Scientist: The target is a pyridoxamine 5'-phosphate oxidase N-terminal domain-containing protein: MALSEVERLSAGKYLLLTTFRKDGTPVPTPVWVARDGELLVVWTVAGSGKVKRLRRDDTVELAPCDVKGNPTGDPVPGRARLLDAAGTESARHLITRKYPVTGRLLVWGSRVRRGSKGTIGIAIEPGVA

The starting minibinder is: MLSEEEKEKLYNILYDILVKLFYAEMLMSKGDEYTREEREQAFEKAEKKAREIVDIIDEILSQ

Predicted complex (target, then binder):
């Protein structure tokens, strides 16, 4: 069910988040992931390719992966939503709670380099096509 | 003044933090453009940068 998939996909340090180009080409990217109830939450650079692809197509594929992006479990489909400023701030908070030292440093360093508007949160509902 | 055991523990913690930080930053900014091999190379680069920083800190603390 969706809850057991949320547990499985957020249990490790990395999620392999696959987004798709216009021609259907998959682009898998390992990302940090946190759990928010029945959702997965990701925080990333607003101008990144994954964000551009999700603005067009909210379809994703999700798998657990190791640090280098090698899948460690079966993929499942999902739907992604780009979060507004309040949701993005919540995503930063969730990331710093799961990754307390490195997450705080990354959030702080990214704010210095890019400002708060240079990053964006993504909420992901696993198990829906 | 830190003992050798205390220094080793701190360096291992610092190294691990720096590797994760540098690699996460590379993935966050450029990860969409990486092939599998480029991602592996990015991780190795993160390890090199972390080691360099730990070595600099060790050199300073040994003066």
């Amino acid at each position: 069910m969706a809850l057991s998939e949320v547990e499985r996909l957020s249990a490790g340090k990395y999620l392999l988040l696959t987004t798709f180009r216009k021609d259907g080409t998959p682009v898998p990217t390992p990302v940090w992931v946190a759990r928010d109830g029945e959702l997965l939450v990701v925080w990333t650079v607003a101008g990144s390719g994954k964000v551009k692809r999700l603005r067009r197509d909210d379809t994703v594929e999700l798998a657990p992966c190791d640090v280098k992006g090698n899948p460690t479990g079966d993929p499942v489909p999902g739907r992604a939503r780009l979060l507004d400023a309040a949701g993005t701030e919540s995503a930063r908070h969730l990331i710093t709670r799961k990754y307390p030292v490195t997450g705080r440093l990354l959030v702080w360093g990214s704010r210095v380099r890019r400002g708060s508007k240079g990053t964006i949160g993504i909420a992901i509902e696993p198990g829906v096509a | 003044m830190l003992s050798e055991e205390e220094k080793e523990k701190l360096y291992n913690i610092l190294y691990d933090i720096l590797v994760k930080l540098f690699y996460a930053e590379m993935l966050m900014s450029k990860g969409d453009e990486y092939t599998r091999e480029e991602r592996e190379q990015a991780f190795e680069k993160a390890e090199k940068k972390a080691r360099e920083i730990v070595d600099i800190i060790d050199e300073i603390l040994s003066q």

Colleague: All structures and affinity effects discussed here are computed, not measured.

Scientist: With that binder as the template, what about phenylalanine in place of Met28, lysine in place of Glu38 and tyrosine in place of Arg39?

Colleague: Predicted affinity falls, and the binding pose becomes uncertain. Met28, on the first helix, nestles against the target's Trp43, Thr44 and Val45, where a rigid ring may fit poorly. On the second helix, Arg39 hydrogen-bonds to the backbone of target Lys68, so its replacement could also contribute.

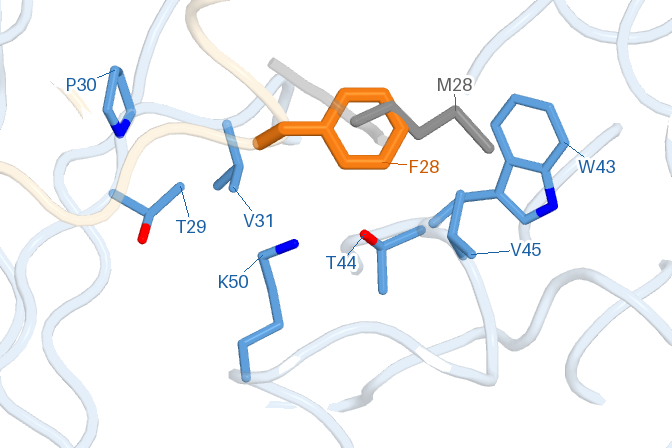
Phenylalanine (orange) in place of Met28 (gray), overlaid on the template pose, with target residues including Trp43 and Val45 in blue. Only one of the repeated predictions is pictured each time, with dashes for its possible hydrogen bonds; the text follows the consensus of the predictions, so the two can differ.

Scientist: And leucine in place of Ile17, with isoleucine in place of Met28?

Colleague: The pair is expected to hurt, and no reliable pose emerges. Ile17 normally rests on target Val101 and Thr102. Both replacements remain hydrophobic, suggesting that shape matters at one or both positions.

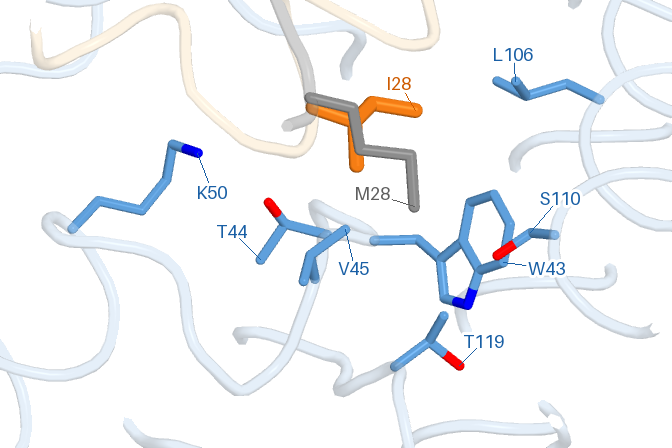
Isoleucine in place of Met28, near target Trp43, Val45 and Leu106.

Scientist: Phenylalanine in place of Tyr23 and threonine in place of Arg36?

Colleague: That is computed to be unfavorable. Tyr23 hydrogen-bonds to the target's Val67 backbone, and Arg36 to its Asn70. Removing the hydroxyl and shortening the arginine could cost both bonds, though the new pose is unresolved.

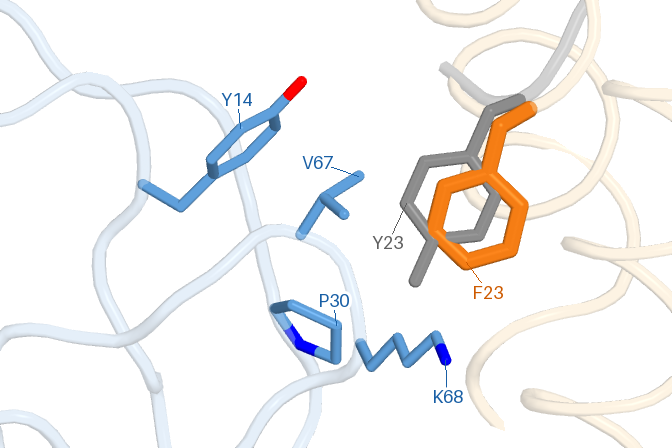
Phenylalanine in place of Tyr23, near target Tyr14 and Val67.

Scientist: What does valine in place of Asp32 do?

Colleague: It is expected to reduce affinity, leaving no clear pose. Asp32 forms salt bridges with target Lys50 and Arg53, and hydrogen bonds with target Thr29 and the Gly49 and Lys50 backbone. Valine's side chain can do neither, which probably explains the loss.

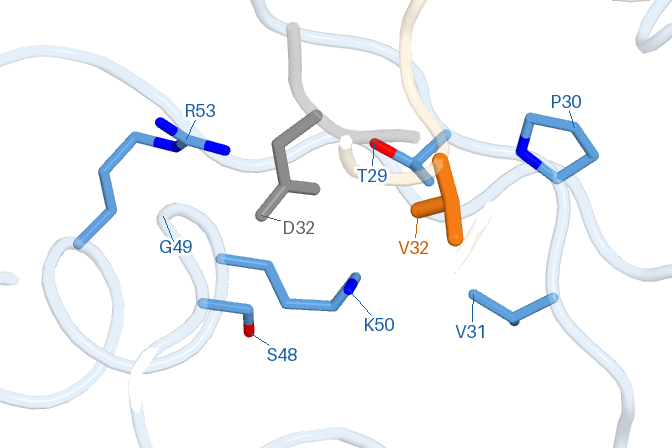
Valine in place of Asp32, overlaid on the template pose near target Gly49, Lys50 and Arg53.

Scientist: How about valine in place of Ile17, phenylalanine in place of Asp32 and leucine in place of Phe43?

Colleague: Predicted affinity falls, without a dependable pose. Losing the aspartate's polar network is again plausible, but altered packing at position 17, or where Phe43 meets target Val67 and Lys68, may contribute.

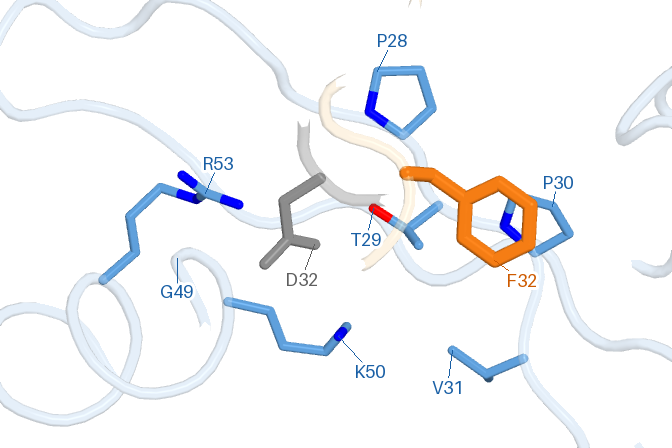
Phenylalanine in place of Asp32, overlaid on the template pose near target Thr29, Lys50 and Arg53.

Scientist: Glutamate in place of Lys20?

Colleague: Predicted affinity rises sharply, and this design becomes the template. Lys20 puts a positive charge beside target Lys13. Glutamate instead forms a salt bridge with it and lies against target Trp32 and Thr102. Relief of the repulsion is probably much of the benefit. Nearby, binder Ala24 gains contact with target Leu106, and binder Leu27 with target Tyr14.

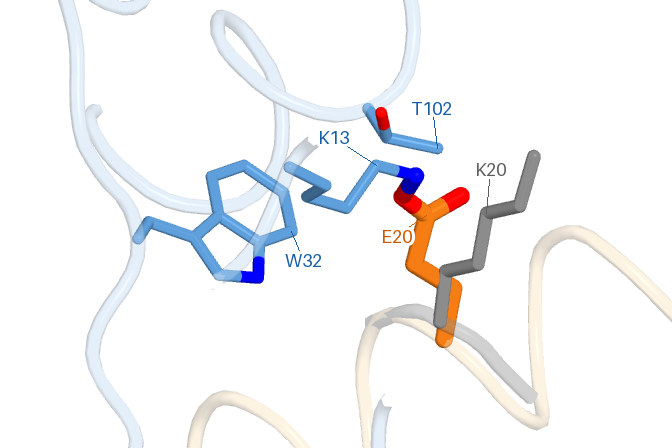
Glutamate in place of Lys20, near target Lys13, Trp32 and Thr102.

Scientist: What about alanine in place of Ile17, arginine in place of Glu20 and threonine in place of Leu27?

Colleague: They are expected to hurt badly, and the binder cannot be placed reliably. Arginine presumably restores the repulsion with target Lys13, while the smaller residues may give up packing against target Thr102, Tyr14 and Pro30.

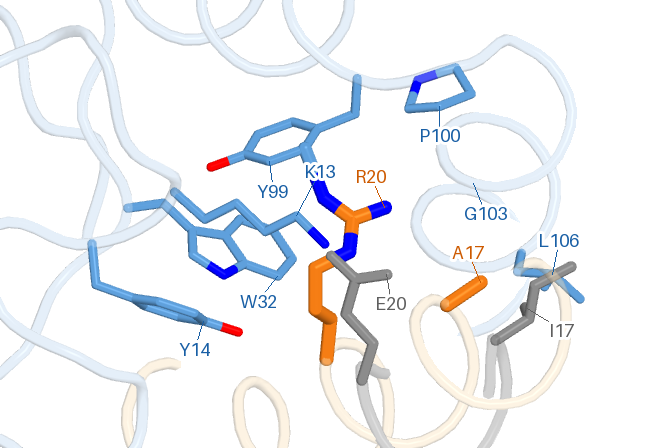
Arginine in place of Glu20 and alanine in place of Ile17, with target Lys13, Tyr14 and Trp32.

Scientist: Proline in place of Leu21?

Colleague: This change is computed to be unfavorable. Proline still touches target Thr102 and Leu105 but misses Leu106, and binder Ile17 loses its contact with target Thr102. Lacking a backbone amide hydrogen, proline may disturb the first helix, which could matter more than its shorter reach.

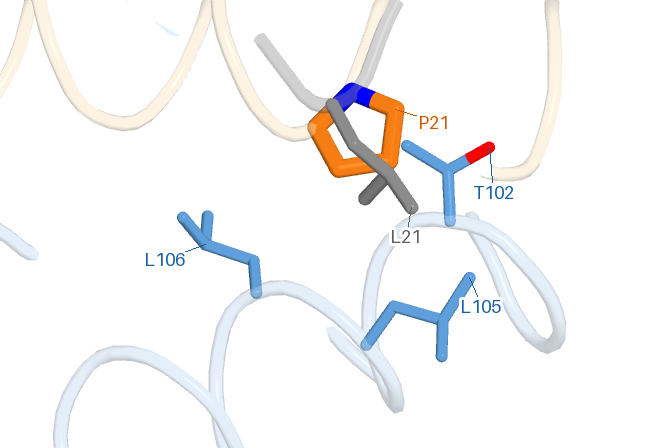
Proline in place of Leu21, with target Thr102, Leu105 and Leu106.

Scientist: And glutamine in place of Glu20, with aspartate in place of Glu25?

Colleague: Predicted affinity holds about steady, so the template stays. Glutamine trades the salt bridge to target Lys13 for a hydrogen bond, and aspartate keeps the bridges to target Arg113 and Arg114. Position 20 apparently can manage without a negative charge.

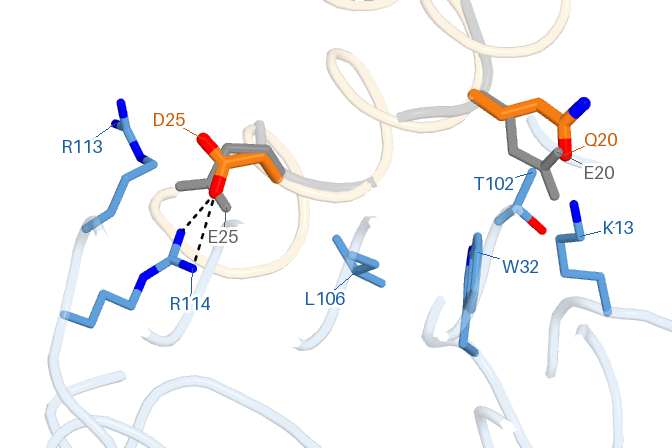
Glutamine in place of Glu20 and aspartate in place of Glu25, near target Lys13, Arg113 and Arg114.

Scientist: Methionine in place of Arg39 and alanine in place of Phe43?

Colleague: Together they are expected to reduce affinity. Methionine still lies against target Pro30 and Lys68 but loses the backbone hydrogen bond, and alanine gives up the ring's contacts with target Val67 and Lys68. The missing ring may be the larger cost, although neither change is isolated.

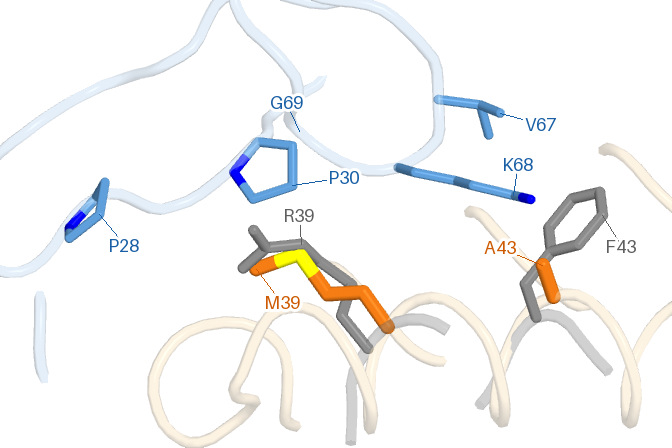
Methionine in place of Arg39 and alanine in place of Phe43, with target Pro30, Val67 and Lys68.

Scientist: What happens with isoleucine in place of Leu21, aspartate in place of Glu25 and tryptophan in place of Arg39?

Colleague: The design is computed to be roughly neutral and is not kept. On the target, isoleucine loses Leu106, aspartate holds both arginines, and tryptophan leaves Lys68 to cover Pro28, Pro30 and Gly69. Gains and losses may cancel.

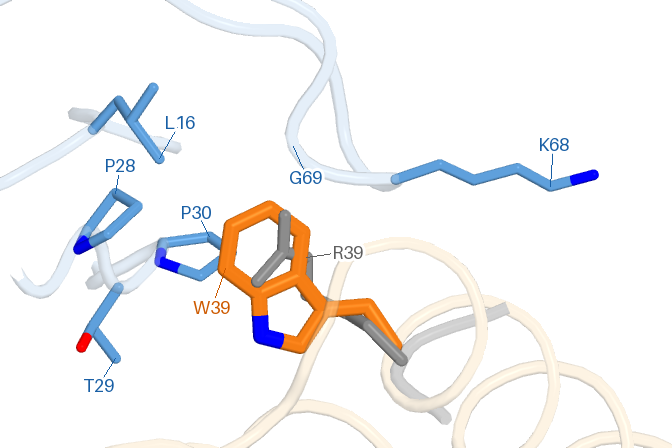
Tryptophan in place of Arg39, near target Pro28, Pro30 and Gly69.

Scientist: Valine in place of Leu21, glutamate in place of Ser29 and histidine in place of Phe43?

Colleague: This set is expected to enhance affinity, and all three enter the template. Ser29 only grazes the target, whereas glutamate forms a salt bridge with its Arg114. Valine retains target Thr102 and Leu105, and histidine retains target Lys68. The new bridge is a plausible cause, but the changes arrive together.

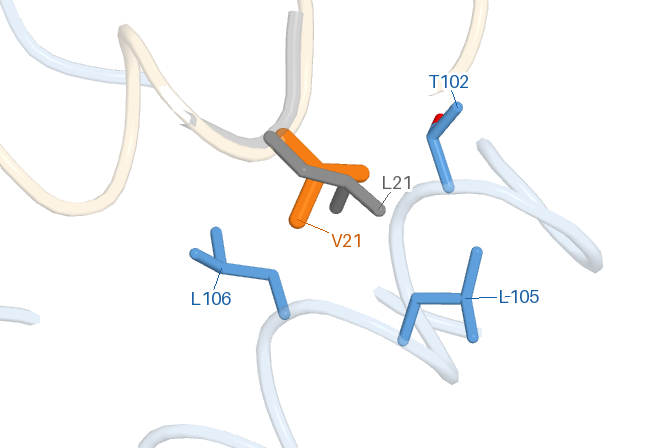
Valine in place of Leu21, with target Thr102, Leu105 and Leu106.

Scientist: How about glutamine in place of Glu8, alanine in place of Ile17 and lysine in place of Glu52?

Colleague: Predicted affinity falls steeply, with no trustworthy pose. Neither glutamate has a stable target contact, so suspicion rests on losing Ile17's packing against target Val101 and Thr102. The shift toward positive charge could also suit this basic site poorly.

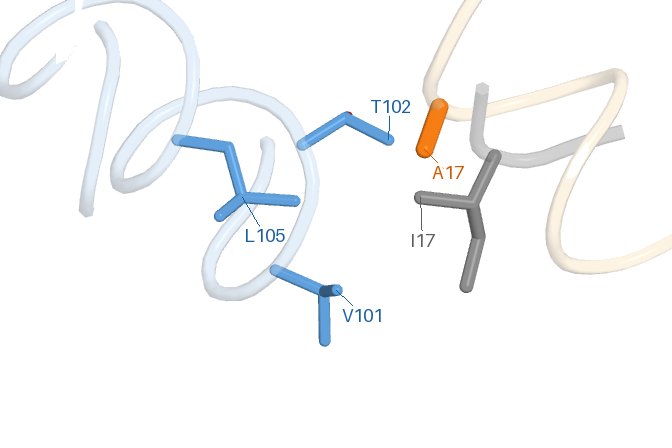
Alanine in place of Ile17, overlaid on the template pose near target Val101, Thr102 and Leu105.

Scientist: Aspartate in place of Glu25 and tryptophan in place of Arg39, on this template?

Colleague: Here they are computed to be strongly unfavorable, and the pose is uncertain. In the template, Glu25 pairs with target Arg114, and Arg39 bonds to the target's Lys68 backbone. Both changes appear in an earlier neutral design, so the surrounding sequence seems to matter. The contacts don't explain how.

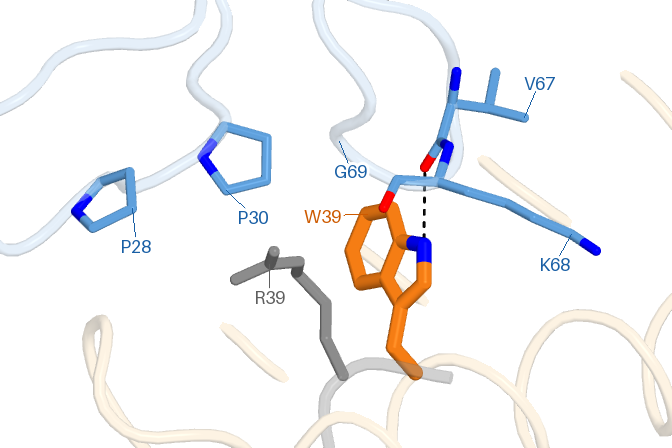
Tryptophan in place of Arg39, with target Pro30, Lys68 and Gly69.

Scientist: Glutamine in place of Glu20, with lysine in place of both Glu47 and Glu59?

Colleague: Little change in affinity is predicted, and the template stands. Glutamine again hydrogen-bonds to target Lys13. Positions 47 and 59, on the second helix, make no lasting target contact before or after.

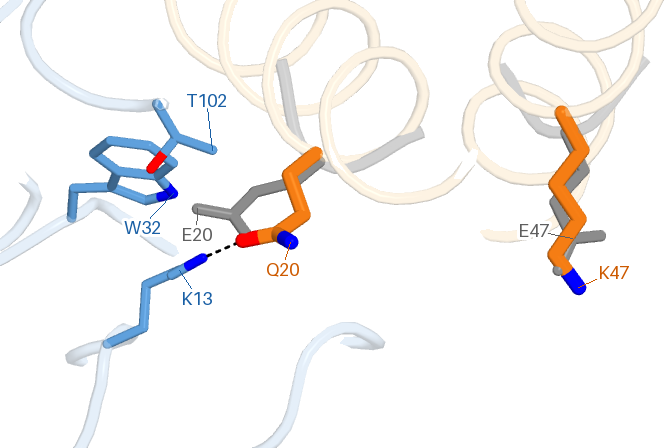
Glutamine in place of Glu20 and lysine in place of Glu47, with target Lys13, Trp32 and Thr102.

Scientist: And aspartate in place of Glu25, with isoleucine in place of Arg39?

Colleague: The pair is expected to help, and both join the template. Asp25 bridges target Arg113 as well as Arg114, and its backbone hydrogen-bonds to the latter. Ile39 sits against target Pro30 and Lys68, while binder Glu40 gains a salt bridge to that lysine. Better charge pairing may be responsible, though neither change earns credit alone.

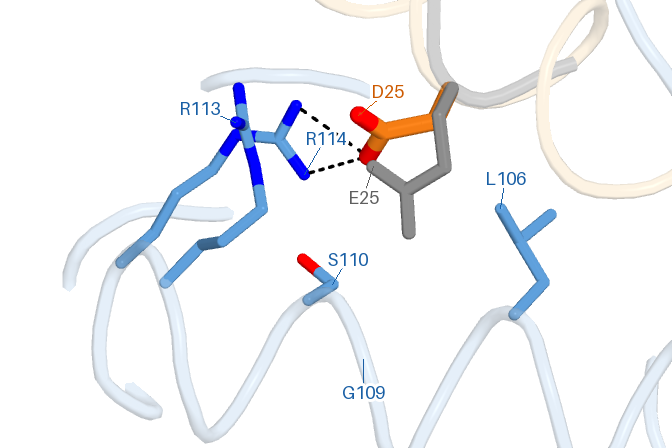
Aspartate in place of Glu25, near target Arg113 and Arg114.

Scientist: Glycine in place of Glu40?

Colleague: Predicted affinity is about the same, so Glu40 stays. Glycine loses the packing and salt bridge with target Lys68, which suggests that this particular pairing adds little.

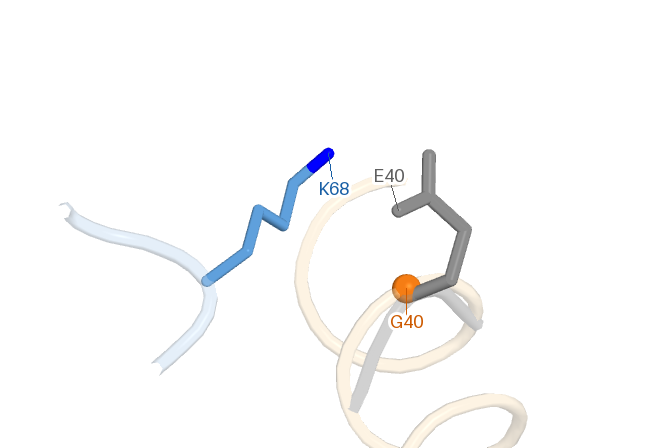
Glycine in place of Glu40, with target Lys68.

Scientist: Arginine in place of Ala24?

Colleague: It is expected to reduce affinity greatly, and no convincing pose remains. Ala24 tucks against target Trp32 and Leu106. A long, charged side chain probably cannot fit that hydrophobic spot.

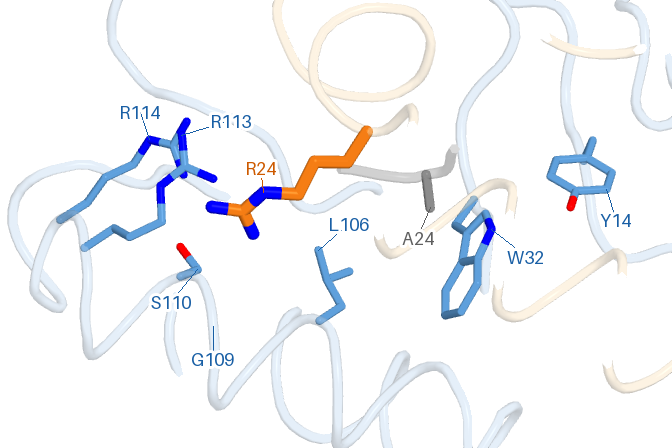
Arginine in place of Ala24, with target Trp32, Leu106 and Arg113.

Scientist: Which design is best overall?

Colleague: The current template, with predicted affinity far above the start. It carries Glu20, Val21, Asp25, Glu29, Ile39 and His43: MLSEEEKEKLYNILYDILVEVFYADMLMEKGDEYTREEIEQAHEKAEKKAREIVDIIDEILSQ

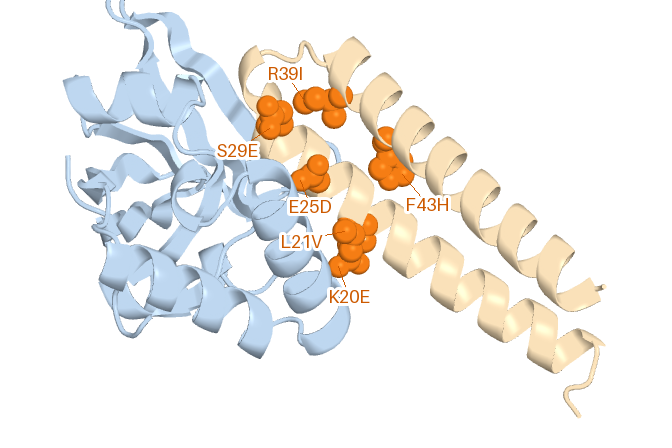
The whole complex, with the target pale blue, the binder pale orange and the changed side chains as orange spheres.

Scientist: So what does this target want from a binder?

Colleague: The predictions favor a first helix with fitted hydrophobic residues flanked by acidic ones. Ile17, Val21, Tyr23, a small Ala24, Leu27 and a flexible Met28 supply the packing. Glutamate or glutamine at 20 suits target Lys13, acids at 25 and 29 meet target Arg113 and Arg114, and Asp32 engages the target's Gly49, Lys50 and Arg53. On the second helix, they favor keeping Arg36 near target Asn70, with isoleucine at 39 and a ring at 43 against target Lys68.

They argue against positive charge at 20, proline at 21, arginine at 24 and hydrophobic residues at 32. Shrinking Ile17, replacing Met28 and putting tryptophan at 39 also look risky, though that evidence comes only from combined changes.